# Mutating a minibinder against TagF

The target is the type VI secretion system-associated protein TagF from Alphaproteobacteria.

Target sequence: MPDAAVILPGFFGKLPAMGDFVTRGLTASFVGPWDRWITRHLVHRFSEGSVSAHLALRFILGPEAFGPMTGVVMASADRAGRRFPLTIAAAPPIASTDIATLAADWPEALEAAGKSASDGAMDGDGLAARLVAPP

Starting minibinder: QSDIFSVDGIKLLLKSSKPMDVVLILLEFIENSKDKEERKEYIKELKKYSKKLSKKEKKKVKKALKKVLKKINQ

All structures and outcomes described here come from a structural model, so they are plausible predictions that no experiment has checked.

## Trial 1: I25Y

The mutation I25Y is expected to reduce affinity compared with the starting design, which serves as the parent. I25 sits on the binder's first helix and packs against target R45 and L57. The tyrosine variant has no reliably modelled position on the target, so its contacts are unknown. A long, rigid ring with a polar tip may fit poorly in a space that suits a compact aliphatic side chain.

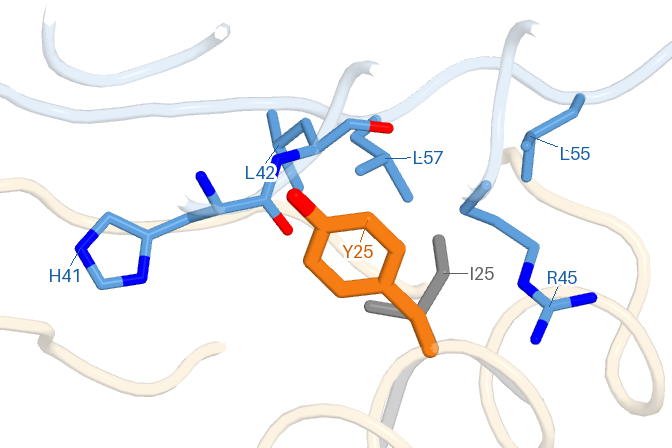
I25Y overlaid on the parent's pose near target H41, L42, R45, L55 and L57, with the old side chain in gray, the new one in orange and target residues in blue. Only one of the repeated predictions is pictured each time, with dashes for its possible hydrogen bonds; only those that persist from model to model count as bonds in the text.

## Trial 2: G9P

With G9P, predicted affinity is much lower. G9 lies in the loop between the binder's first two strands and only grazes target A65, so there is little direct contact to lose. Glycine can adopt backbone angles that proline cannot, and the substitution may distort the turn. The model cannot place the variant with confidence.

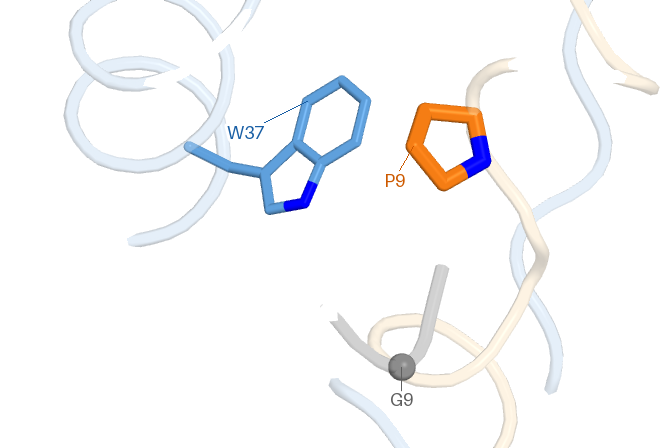
G9P superimposed on the parent's pose, with target W37.

## Trial 3: F29T

F29T is expected to give a weaker binder. In the parent, F29 projects from the first helix and rests against target H41. Threonine offers much less surface and is less comfortable in a helix. Either could contribute, though the variant's placement is too uncertain to tell.

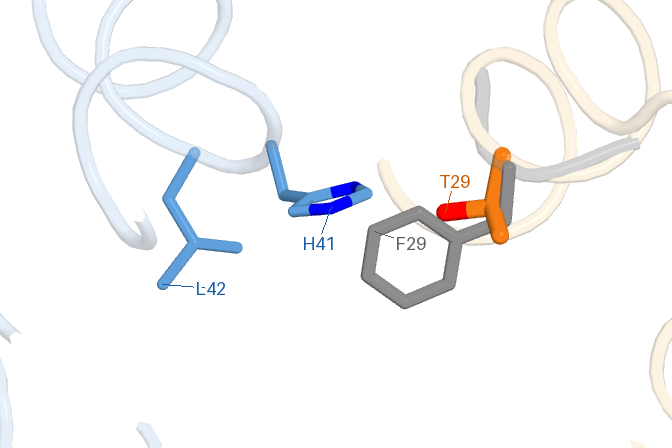
F29T overlaid on the parent's pose, beside target H41 and L42.

## Trial 4: I10L/S16Y

The pair I10L/S16Y ranks far worse than the parent. Binder I10, on the second strand, packs against target W37, L61 and F66, while S16 is a loop residue at the fringe of target L55 and A56. Leucine gives up the β-branching that suits strands, and tyrosine adds considerable bulk. No dependable pose emerges, and the effects of the two mutations cannot be separated.

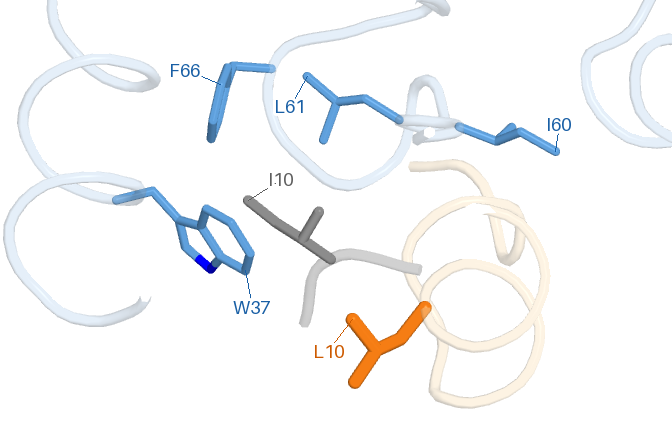
I10L laid onto the parent's pose, with target W37, I60, L61 and F66.

## Trial 5: F29D

Predicted binding is reduced by F29D. The aromatic ring lying against target H41 becomes a short, charged side chain, and the binding arrangement becomes uncertain. Aspartate can pair with histidine, but here that possibility does not appear to make up for the ring's packing.

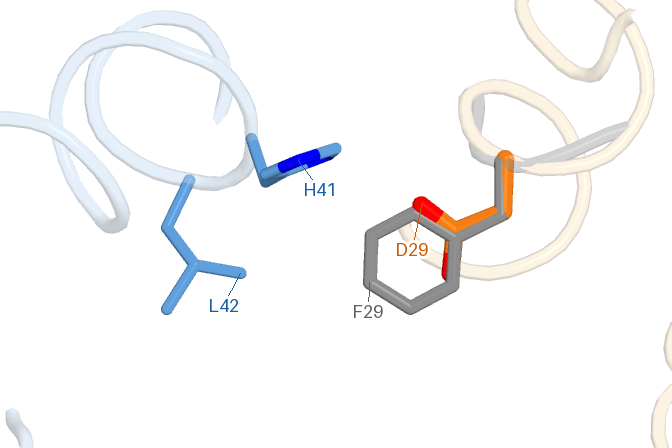
F29D superimposed on the parent's pose, near target H41 and L42.

## Trial 6: F29Y

F29Y ranks worse than the parent. Tyrosine keeps the ring that packs on target H41 and adds only a hydroxyl, yet the model again finds no convincing pose. Aromaticity alone is evidently not enough. Threonine, aspartate and tyrosine all introduce polar atoms, which suggests that this position prefers a fully nonpolar side chain.

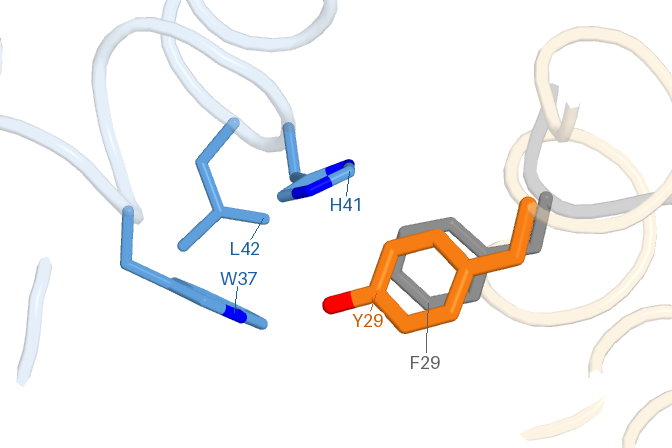
F29Y with target W37, H41 and L42.

## Trial 7: G9F/L13A

G9F/L13A is expected to reduce affinity sharply. Binder G9 has only a glancing contact with target A65, while L13, on the second strand, forms a backbone hydrogen bond with target R58. Alanine could still make that bond, but it favors strands less than leucine does, and phenylalanine may strain the turn. Without a trustworthy pose or the single mutants, neither can be assigned the loss.

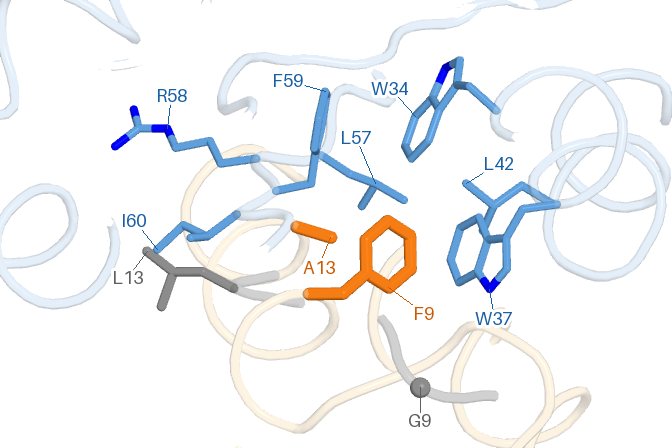
G9F/L13A overlaid on the parent's pose, with target W34, W37, L42, L57, R58, F59 and I60.

## Trial 8: E28D

For E28D, predicted affinity is higher. E28, on the binder's first helix, forms a salt bridge with target R45, packs against H44 and R45, and hydrogen-bonds to H44. The shorter aspartate keeps the salt bridge and packing with R45 but loses the H44 contacts in this model.

Elsewhere, binder I10 gains packing with target W34, L12 with F59, and L13 with R58, while binder K11 loses its salt bridge to target E64. Holding the same charge on a shorter side chain may let the binder's strand settle more closely against the target. E28D is carried into the new parent.

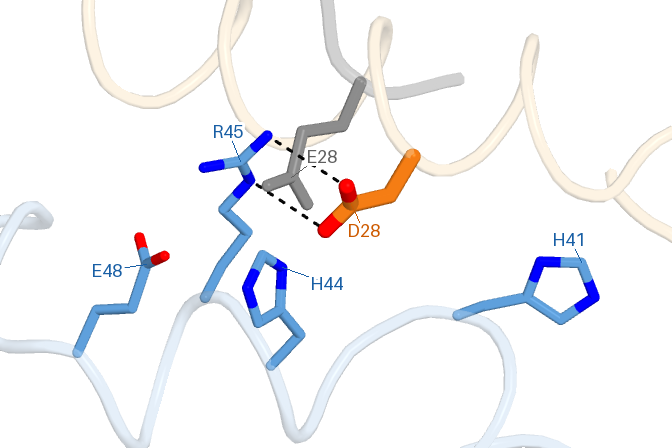
E28D with target H41, H44, R45 and E48.

## Trial 9: G9Y

The G9Y variant is expected to be a much weaker binder. In the current parent, G9 just brushes target L61 and A65, and with tyrosine the complex is no longer modelled confidently. Proline, phenylalanine (within a pair) and tyrosine have now all fared badly here. The turn probably needs glycine's backbone freedom, its small size, or both.

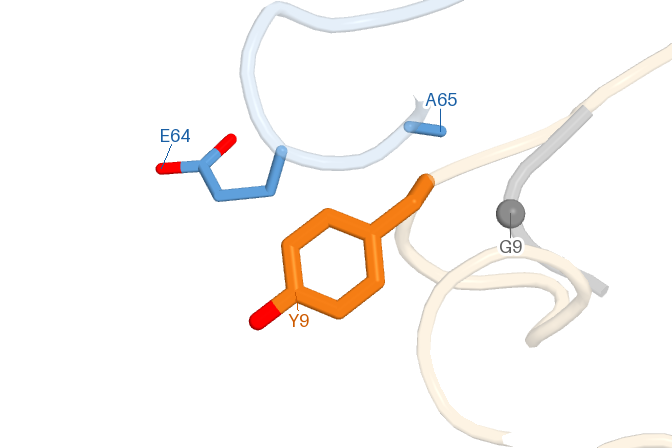
G9Y with target E64 and A65.

## Trial 10: L14I/F29K

Predicted binding is greatly reduced with L14I/F29K. Binder L14, in the loop after the second strand, packs against target L57, and F29 now contacts both target H41 and L42. Isoleucine changes the shape of one hydrophobic contact, while lysine brings a charge into the other. The variant has no well-defined pose. The result fits the earlier losses at position 29, although L14I may also contribute.

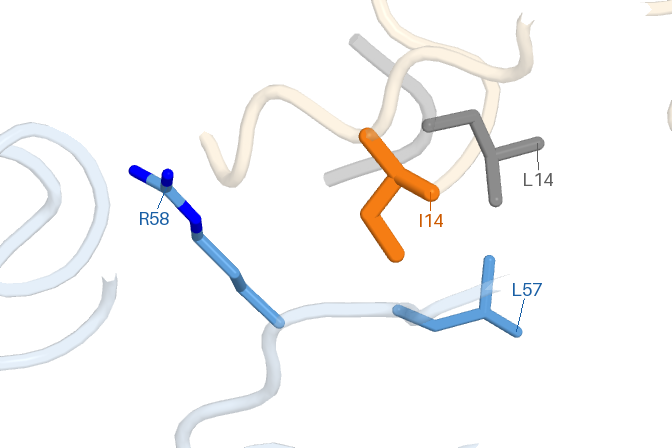
L14I laid onto the parent's pose, beside target L57 and R58.

## Trial 11: L12Q

L12Q ranks far worse. L12 extends from the binder's second strand onto target W37 and F59, two aromatic side chains well suited to leucine. Glutamine is similar in size but polar, and burying its amide without hydrogen-bond partners would be costly. That is a likely explanation, although the variant cannot be positioned reliably.

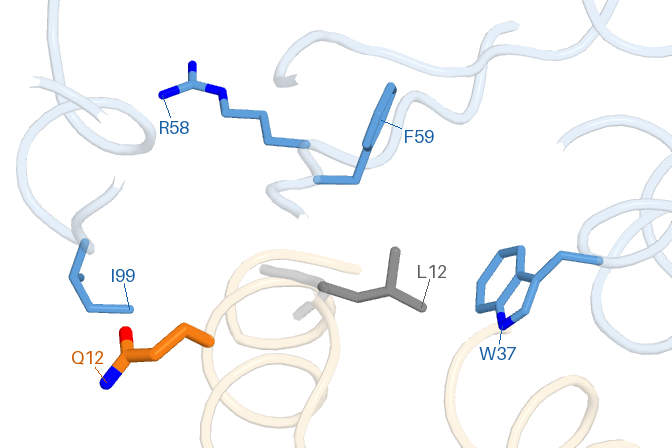
L12Q overlaid on the parent's pose, with target W37, R58, F59 and I99.

## Trial 12: I4A

With I4A, predicted affinity is far lower. I4, on the binder's first strand, packs against target I99, and the alanine variant yields no credible pose. Trimming the side chain to a methyl group probably removes that packing and may also weaken the binder's own strand structure.

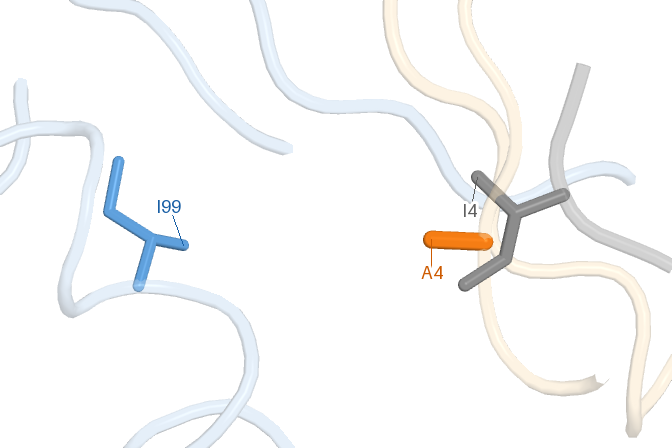
I4A next to target I99.

## Trial 13: V7L

V7L is expected to reduce affinity substantially. V7, also on the first strand, packs against target W37 and H41 and hydrogen-bonds to W37 through its backbone. Leucine is hydrophobic too, but it is longer and branches farther from the backbone. The model cannot settle on a placement, and one possible reason is that the extra bulk pushes the strand away from W37.

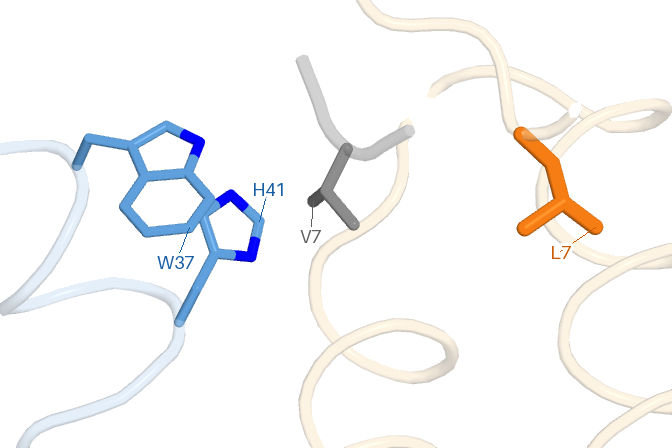
V7L superimposed on the parent's pose, with target W37 and H41.

## Trial 14: A64E

Predicted binding is improved by A64E. This position is on the binder's third helix, and neither alanine nor glutamate makes a consistent contact with the target in this comparison. The one new interaction lies elsewhere, a hydrogen bond from the backbone of binder N32 to target R40. The contacts do not explain how the mutation helps. A64E joins E28D in the parent.

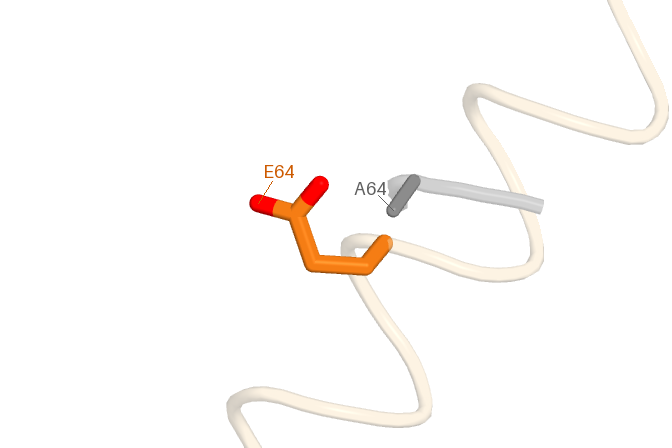
A64E, with no target residue close enough to be drawn.

## Trial 15: I10V/L13E

I10V/L13E is expected to enhance affinity. Both positions are on the binder's second strand. I10 packs against target W34, W37, L61 and F66, whereas the smaller valine keeps W37 and F66. L13 packs against target R58 and L102 and forms a backbone hydrogen bond with R58, whereas E13 makes its backbone bond and packing with target I60.

Binder I25 also gains contact with target L42, while I4 loses target I99 and L14 loses target L57. These changes suggest that the strand has shifted along the target. Valine preserves β-branching, and glutamate might suit the positive charge of target R58, though no salt bridge is seen. Neither mutation can be credited alone, and both are carried forward.

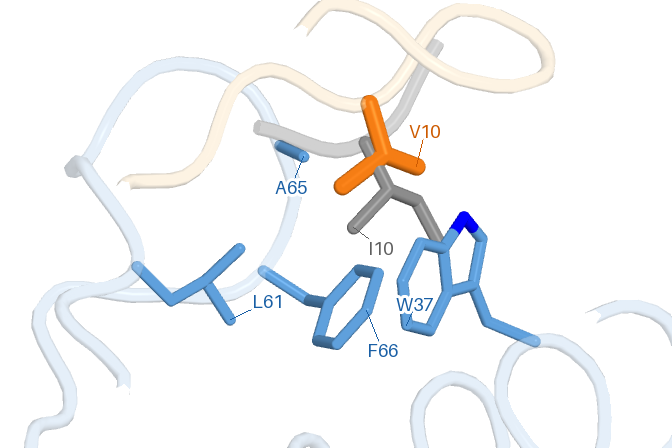
I10V with target W37, L61, A65 and F66, the old binder laid onto the new pose.

## Trial 16: K11R

The K11R variant is expected to be a stronger binder. In the parent, K11 on the second strand only skims target L61, G62 and E64. R11 forms a backbone hydrogen bond with target I60, as K11 did in the starting design, and also hydrogen-bonds to the backbone of target T97. Arginine's reach and additional donors may help hold the strand in place.

Binder L12 and L14 both gain packing with target L57, and binder E64 now forms a salt bridge with target R45. Binder F29 loses its contact with target L42. K11R is kept.

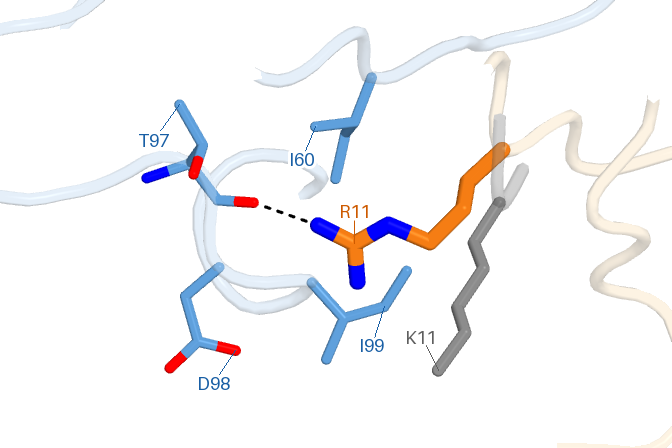
K11R with target I60, T97, D98 and I99, the old binder laid onto the new pose.

## The resulting design

The best design combines I10V/K11R/L13E/E28D/A64E. It ranks far better than the starting design, and its interface is modelled with confidence.

Final sequence: QSDIFSVDGVRLELKSSKPMDVVLILLDFIENSKDKEERKEYIKELKKYSKKLSKKEKKKVKKELKKVLKKINQ

In the final model, binder E13 makes its backbone bond with target R58, D28 hydrogen-bonds to target H44, and I4 again packs against target I99. Such details therefore vary between models and deserve some caution.

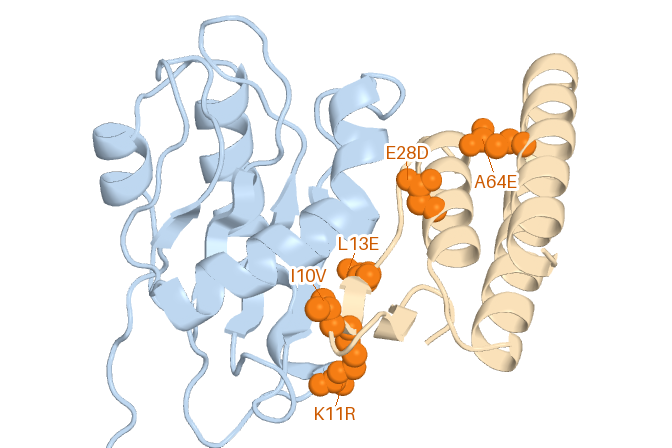
The final complex, with the target in pale blue, the binder in pale orange and the side chains that differ from the start as orange spheres.

## What TagF wants from a binder

The predictions favor a binder strand that pairs with the target's backbone at R58 and I60, with arginine at binder position 11 reaching target T97. Around this pairing they favor closely fitted hydrophobic side chains: binder I4 against target I99, V7 against W37 and H41, V10 against W34, W37 and F59, and L12 and L14 against L57, with L12 also on W37.

On the binder's first helix, the models prefer aliphatic I25 against target L42 and R45, and nonpolar F29 against target H41. Acidic side chains complement the target's arginines, with binder D8 meeting R40, and binder D28 and E64 meeting R45. Binder D21 adds hydrogen bonds to target S52, although neither D8 nor D21 is tested by mutation.

The predictions argue against replacing the binder's turn glycine at 9, adding polarity at 12 or 29, enlarging 7 or 25, and truncating 4. They favor keeping these contacts intact while making modest adjustments to the length of charged side chains.